Client: My target is a phosphopantetheine-binding protein from Bacteroidota: MNETELKKIILQSLKKVAPDTNPEILQAGDKIREKLDMDSFDALRFIVELNEKTGVDIPEEDYWKIVTLKDLMHYIMKK

The starting antibody Fv is: VH: QVQLVQSGAEVKKPGASVKVSCKASGYTFTYYLINWVRQAPGQGLEWMGWILIDLGLTNYAQKVQGRVTMTADTSTSTAYMDLRSLRSDDTAVYYCARLNLSSSDTNNFVWGQGTTVTVSS VL: DIVMTQTPLSLSVTPGQPASISCKSSQSLSFNGRNISLYWYLQKPGQPPQLLIYKASNRASGVPDRFSGSGSGTDFTLKISRVEAEDVGIYYCMQTLNLPVTFGQGTKVEIK

The two are predicted to dock like this:
Amino acid sequence: MNETELKKIILQSLKKVAPDTNPEILQAGDKIREKLDMDSFDALRFIVELNEKTGVDIPEEDYWKIVTLKDLMHYIMKK
Amino acid sequence: QVQLVQSGAEVKKPGASVKVSCKASGYTFTYYLINWVRQAPGQGLEWMGWILIDLGLTNYAQKVQGRVTMTADTSTSTAYMDLRSLRSDDTAVYYCARLNLSSSDTNNFVWGQGTTVTVSS
Amino acid sequence: DIVMTQTPLSLSVTPGQPASISCKSSQSLSFNGRNISLYWYLQKPGQPPQLLIYKASNRASGVPDRFSGSGSGTDFTLKISRVEAEDVGIYYCMQTLNLPVTFGQGTKVEIK
């Protein structure tokens, strides 16, 4: 899976769990939760959606490593 | 209609364990989180943790970390909360609650009827 | 942890009179104001909590319009325009912005 395909998956996943947001405004350095105003349960649903679409399991101890869009993409690409 | 039905009241001695069940119906059990919340007599609500049924992931409140295990049996659509090394201050009503993922009010919990656990010496 | 502080902790209200409950959080319950992670519940005697207000100001389905929620940032209010006998119970605010999920201490509302 290349970077362009992964970004599309991430944005689609965000739109599914937070449909009142516009994930397409995210820049690489944006803090996803803060930019899209997501609560803790929105974030958990997003982790589920990413696992279903990418097969990557993100354990809770790694949540600090996936704060920005760039960080999340790096994390998944290395798996 | 969505329904969470919990197991009956329990009376336990200090040091024992209790396992509360929460049987779900009216929805696809594996698609939702189950939260556990307790309420000591005359006290407020205290969140204990959640289980994400689909992935089997759990997260526990720090106050009960190490003493609680949350599990699920997808074949019976039943979630469980096992609390060990009981103390008298674990006396409470224990609720399971499903996170509502299907509406614009996404953080609404659908609550079970509650299970009274009494820990007395 | 986000601390939720309710005031008052107890109200005794003459039927038909208004009631107002304050909930203050130790930090903002929204990052940019569009999605406020604040909820109000009523727990009637012997029952589990039932949702009244979601996202600070939206009435849940089936909730009478005498209930209204308002507020932003760290300051939130639940109002009951005319208290009725069926409104007796303990009212809780709840936040879901950060884990752990936390509740206010509760406000007991009684008639008279």

Where do they meet?

Consultant: Every structure and effect here comes from a computer prediction of the interface, not from measurement. Numbering is sequential along each chain. Light-chain CDR-L1 surrounds target Asp37 with hydrogen bonds, while CDR-L3 pairs backbone to backbone with target Ser40. The heavy chain covers a hydrophobic helical patch on the target: Phe41, Leu44 and Val48.

Client: What does light-chain G33Y/L97F do?

Consultant: Both original residues hydrogen-bond through their backbones, Gly33 to target Asp37 and Leu97 to target Arg33 and Ser40. The candidate ranks worse than the start, which remains the running best. No reliable pose emerges, so crowding by the added rings is only a guess.

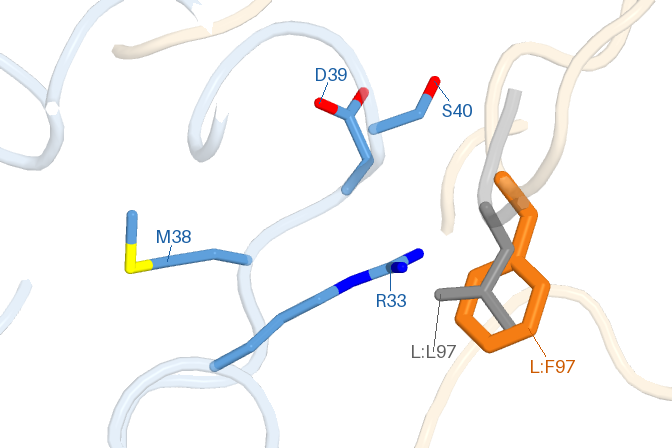
Light-chain L97F near target Arg33 and Ser40, with the old side chain gray, the new one orange and target residues blue. The close-ups each come from a single predicted structure, whose polar contacts are dashed; the text goes by what most predictions agree on, which may be fewer bonds.

Client: And light-chain F31R/T96M?

Consultant: Phe31 rests against target Arg33, Glu34 and Asp37; Thr96 hydrogen-bonds to target Asp39 and Ser40 and touches Phe41. The pair underperforms badly in silico, and its placement is uncertain. Losing threonine's hydroxyl or bringing positive charge near target Arg33 could be responsible.

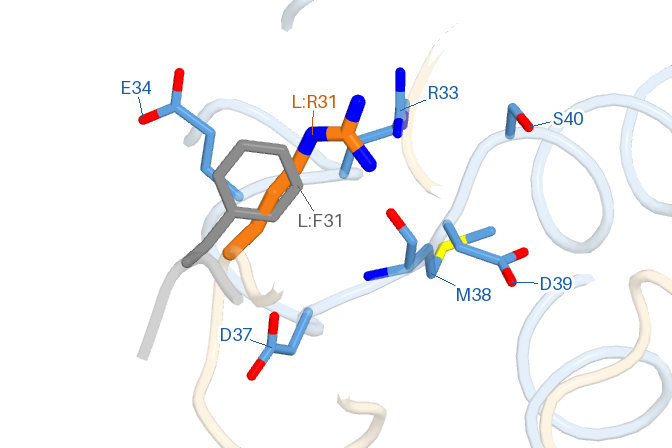
Light-chain F31R, overlaid on the earlier pose, near target Arg33, Glu34 and Asp37.

Client: What about heavy-chain L57K/S103T?

Consultant: Neither original residue makes consistent contact. This candidate ranks better and becomes the running best. Lys57 forms a salt bridge with target Asp57, while Thr103 still has no steady partner. The charge pair is the likelier cause, though neither mutation is tested alone.

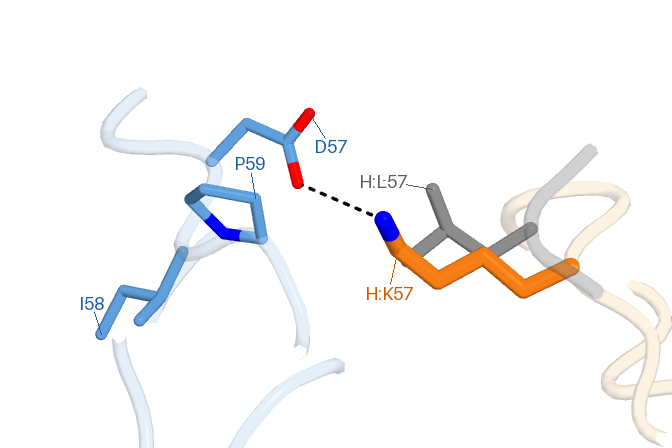
Heavy-chain L57K beside target Asp57, Ile58 and Pro59.

Client: How does light-chain L97R/L99I fare?

Consultant: Leu97 makes backbone bonds to target Arg33 and Ser40, and Leu99 lies against target Ser40 and Phe41. The change is predicted to be strongly deleterious. Without a dependable pose, repulsion between the new arginine and target Arg33 remains conjecture.

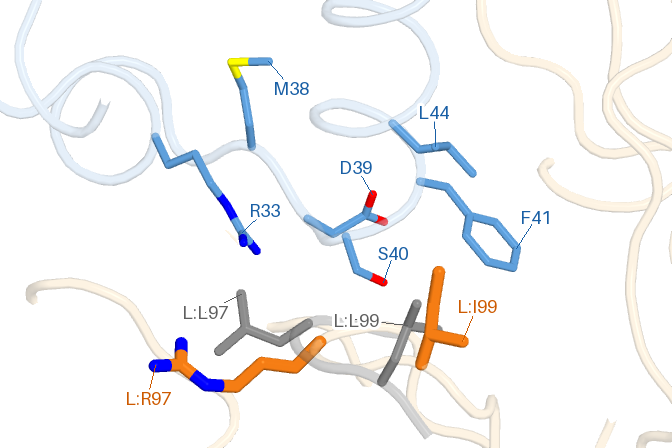
Light-chain L97R/L99I near target Arg33, Ser40 and Phe41.

Client: And heavy-chain S102R with light-chain F31Y/G33D?

Consultant: Heavy-chain Ser102 grazes target Pro19. Light-chain Phe31 covers target Arg33 and Glu34 and, like Gly33, bonds through its backbone to target Asp37. The combination is predicted to be neutral and is not kept. Heavy-chain Arg102 gains salt bridges with target Asp20 and Asp42, and both light-chain replacements preserve their contacts, but light-chain Asn32 loses its bond to target Lys35. Placing an aspartate near target Asp37 may offset the gains.

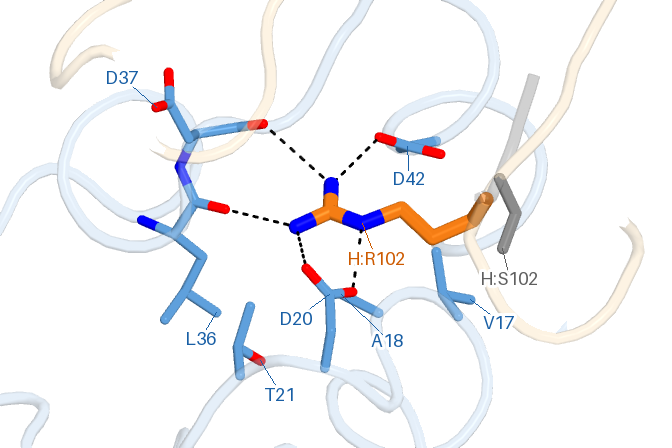
Heavy-chain S102R among target Ala18, Asp20, Asp37 and Asp42.

Client: What happens with heavy-chain Y32F and light-chain N32Y?

Consultant: Heavy-chain Tyr32 only brushes target Arg45, whereas light-chain Asn32 hydrogen-bonds to target Lys35 and Asp37. The candidate ranks far worse and cannot be placed reliably. A bulky ring might distort the loop around target Asp37.

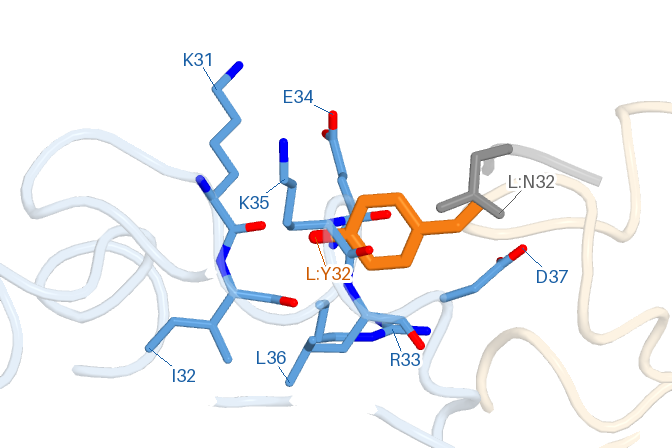
Light-chain N32Y, overlaid on the earlier pose, near target Lys35 and Asp37.

Client: And heavy-chain L52S with light-chain R34Q?

Consultant: Leu52 sits against target Val48, and the Arg34 backbone bonds to target Asp37. This pair underperforms in silico. Light-chain Gln34 keeps that bond, but heavy-chain Ser52 hardly reaches the valine. Reduced hydrophobic cover could explain it, as could removing a positive charge near an acidic loop.

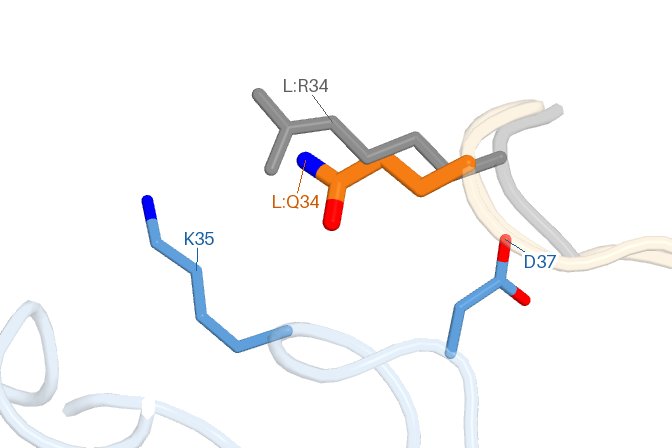
Light-chain R34Q beside target Lys35 and Asp37.

Client: What of heavy-chain D54T with light-chain N35K?

Consultant: Asp54 touches target Val48 and lies near the similarly charged Glu52. Asn35 hydrogen-bonds to target Asp37, including its backbone. The prediction is strongly deleterious, with no trustworthy pose. Losing the asparagine's short polar side chain may outweigh any relief of repulsion.

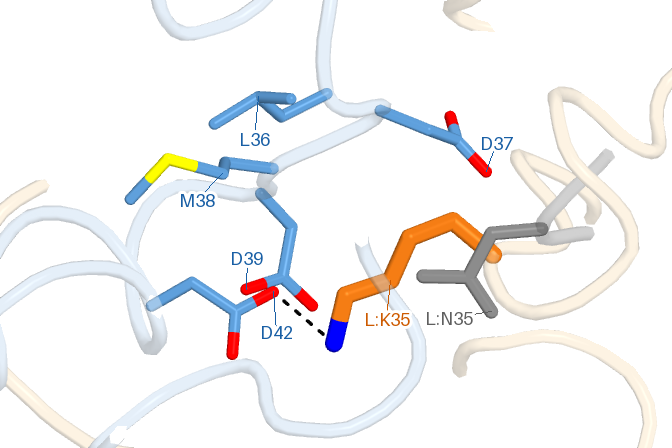
Light-chain N35K near target Asp37, Asp39 and Asp42.

Client: How about heavy-chain L33W with light-chain S30N/F31M?

Consultant: Heavy-chain Leu33 contacts target Phe41 and Leu44. Light-chain Ser30 skims target Asp37, and Phe31 covers target Arg33, Glu34 and Asp37. The trio ranks far worse, its arrangement unresolved. Tryptophan may overfill the hydrophobic patch, or methionine may substitute poorly for a flat ring.

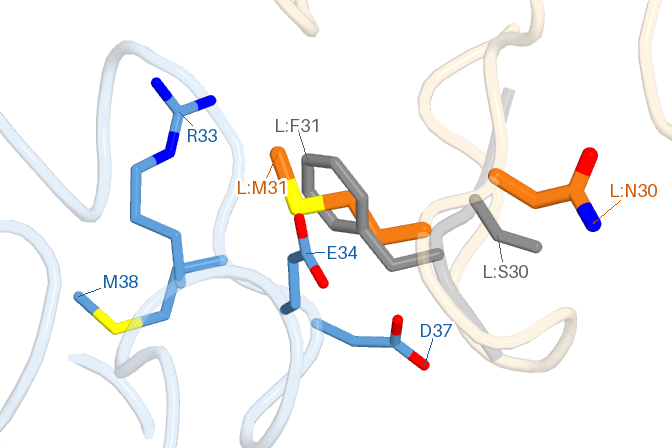
Light-chain S30N/F31M near target Arg33, Glu34 and Asp37.

Client: And heavy-chain N100E/S104P with light-chain F31Y?

Consultant: Heavy-chain Asn100 and Ser104 only graze target Arg45 and Pro19, respectively; light-chain Phe31 sits as just described. This candidate outperforms the running best in silico and replaces it. Heavy-chain Pro104 now nestles against target Val17 and Arg45, while heavy-chain Glu100 and light-chain Tyr31 contact much what their predecessors do. Heavy-chain Leu101 also reaches target Arg45, and heavy-chain Asn107 bonds to target Asp39. Proline may hold CDR-H3 in a useful shape, but the credit cannot be divided.

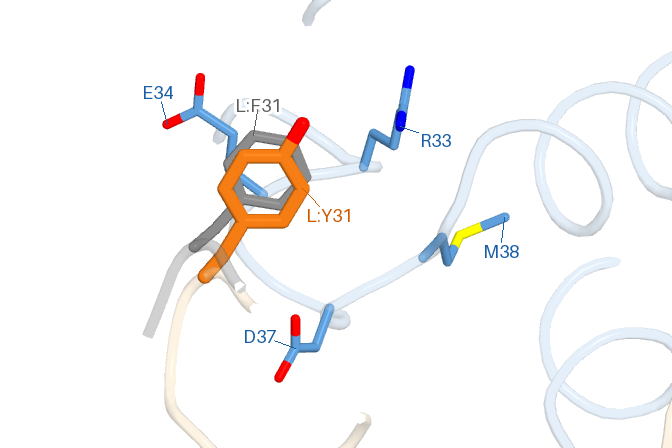
Light-chain F31Y beside target Arg33, Glu34 and Asp37.

Client: What does heavy-chain T103S with light-chain Y31F/L97R do?

Consultant: Heavy-chain Thr103 brushes target Arg45. Light-chain Tyr31 covers target Arg33, Glu34 and Asp37, and Leu97 bonds to target Arg33 and Ser40. The candidate ranks far worse. The two reversions preserve their contacts. Light-chain Arg97 gains a salt bridge with target Asp37 but sits near target Arg33, and light-chain Gly33 loses its bond to that aspartate. Repulsion and a disturbed CDR-L1 plausibly cost more than the bridge provides.

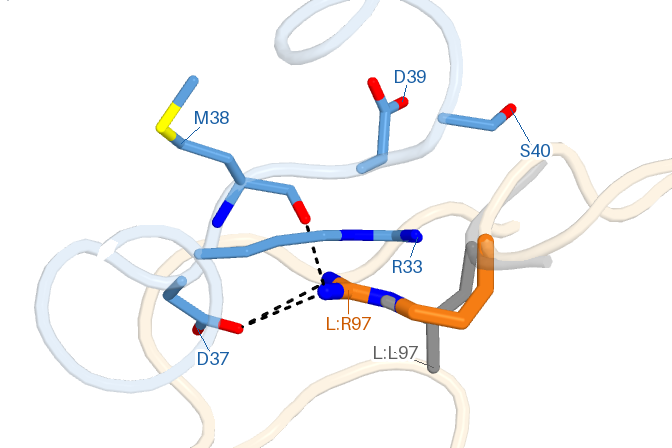
Light-chain L97R among target Arg33, Asp37 and Ser40.

Client: And heavy-chain L101I with light-chain L99D?

Consultant: These leucines lean on target Arg45 and Ser40, respectively. Replacing them is predicted to be highly deleterious and leaves the pose uncertain. One possibility is the cost of burying aspartate's charge beside the hydrophobic patch.

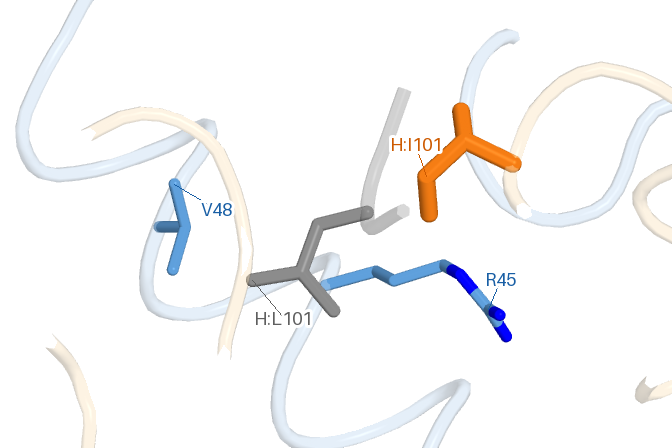
Heavy-chain L101I, overlaid on the earlier pose, near target Arg45 and Val48.

Client: What about heavy-chain K57M/P104E?

Consultant: Lys57 pairs with target Asp57, and Pro104 contacts target Val17 and Arg45. The candidate underperforms sharply in silico. Met57 merely skims target Ile58, Glu60 and Tyr63, and Glu104 finds no steady partner. Heavy-chain Glu100 gains a salt bridge with target Arg45, but heavy-chain Leu101 and Asn107 lose contacts. Both the missing lysine charge and a rearranged CDR-H3 may contribute.

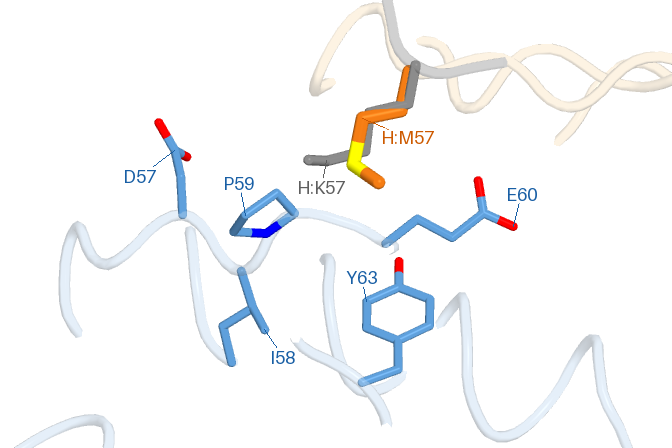
Heavy-chain K57M near target Asp57, Ile58, Glu60 and Tyr63.

Client: And heavy-chain L101E with light-chain S30K/L97H?

Consultant: Heavy-chain Leu101 rests on target Arg45; light-chain Ser30 grazes target Asp37, and Leu97 bonds to target Arg33 and Ser40. This ranks far worse. No credible pose is available, so contacts cannot explain the drop.

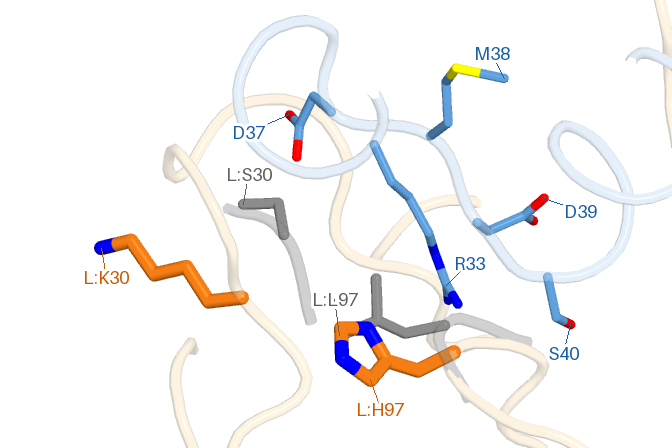
Light-chain S30K/L97H near target Arg33, Asp37 and Ser40.

Client: How does heavy-chain L101I/S102R fare?

Consultant: Leu101 touches target Arg45, while Ser102 has no consistent contact. The pair is predicted to be beneficial and becomes the running best. Ile101 preserves the packing, and Arg102 forms a salt bridge with target Glu52, a likely source of the gain. Its partners differ from those in the neutral S102R candidate, suggesting that the surrounding loop matters. Isoleucine's acceptance here also points toward light-chain L99D as the earlier liability.

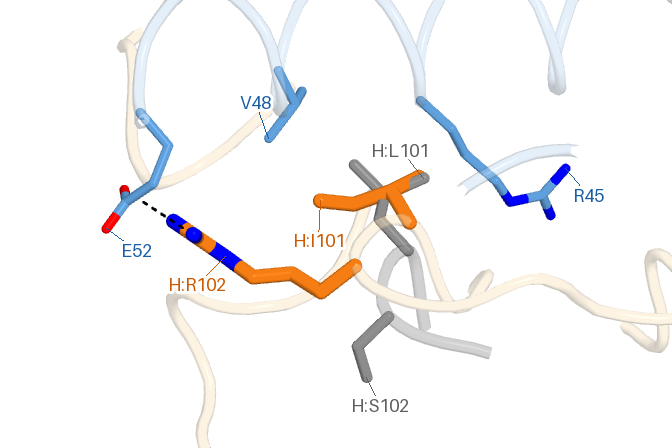
Heavy-chain L101I/S102R beside target Arg45, Val48 and Glu52.

Client: What does light-chain L97R/L99I do on this background?

Consultant: Leu97 still bonds to target Arg33 and Ser40, and Leu99 touches that serine. The candidate again ranks far worse. Those contacts survive, but Arg97 lies close to target Arg33, and heavy-chain Arg102 loses its bridge to target Glu52. Repulsion is a plausible cause that fits every candidate containing L97R, although none isolates it.

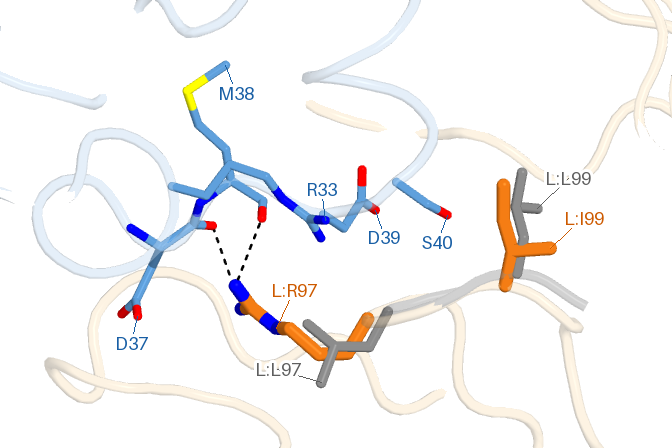
Light-chain L97R/L99I near target Arg33, Met38 and Ser40.

Client: Which design is best overall?

Consultant: The one carrying heavy-chain L57K/N100E/L101I/S102R/S103T/S104P and light-chain F31Y, which ranks far better than the start and has a confidently predicted interface: VH: QVQLVQSGAEVKKPGASVKVSCKASGYTFTYYLINWVRQAPGQGLEWMGWILIDLGKTNYAQKVQGRVTMTADTSTSTAYMDLRSLRSDDTAVYYCARLEIRTPDTNNFVWGQGTTVTVSS VL: DIVMTQTPLSLSVTPGQPASISCKSSQSLSYNGRNISLYWYLQKPGQPPQLLIYKASNRASGVPDRFSGSGSGTDFTLKISRVEAEDVGIYYCMQTLNLPVTFGQGTKVEIK

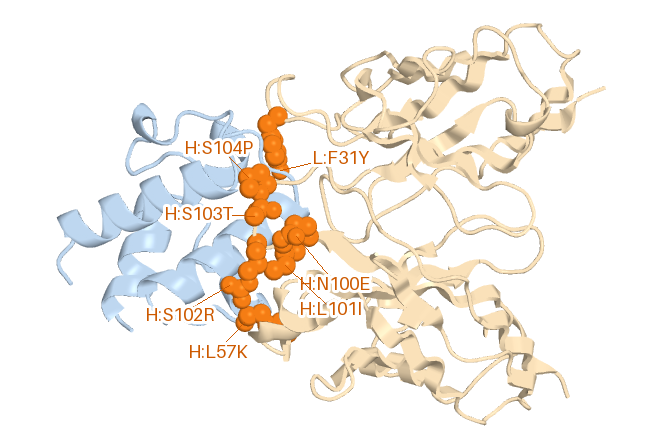
The final complex, with the target pale blue, the binder pale orange and side chains that differ from the start as orange spheres.

Client: So what does this target want from a binder?

Consultant: The predictions favor an intact light-chain cradle around target Asp37: an aromatic ring at 31, asparagines at 32 and 35, and backbone bonds along that stretch. They also favor keeping light-chain Thr96, Leu97 and Leu99 around target Ser40. Hydrophobic heavy-chain Leu33, Trp50, Leu52 and Leu99 cover target Phe41, Leu44 and Val48.

The predicted gains seem to lie around that core, on the heavy chain: lysine at 57 facing target Asp57, arginine at 102 facing target Glu52, an aliphatic residue at 101 against target Arg45, and proline at 104 against target Val17.

The predictions disfavor charge at light-chain 97 or 99, especially arginine near target Arg33, as well as bulkier residues in the cradle and thinner cover over target Val48. Since the mutations all come in groups, these preferences are inferences, and a new salt bridge may bring no predicted benefit when existing hydrogen bonds are lost alongside it.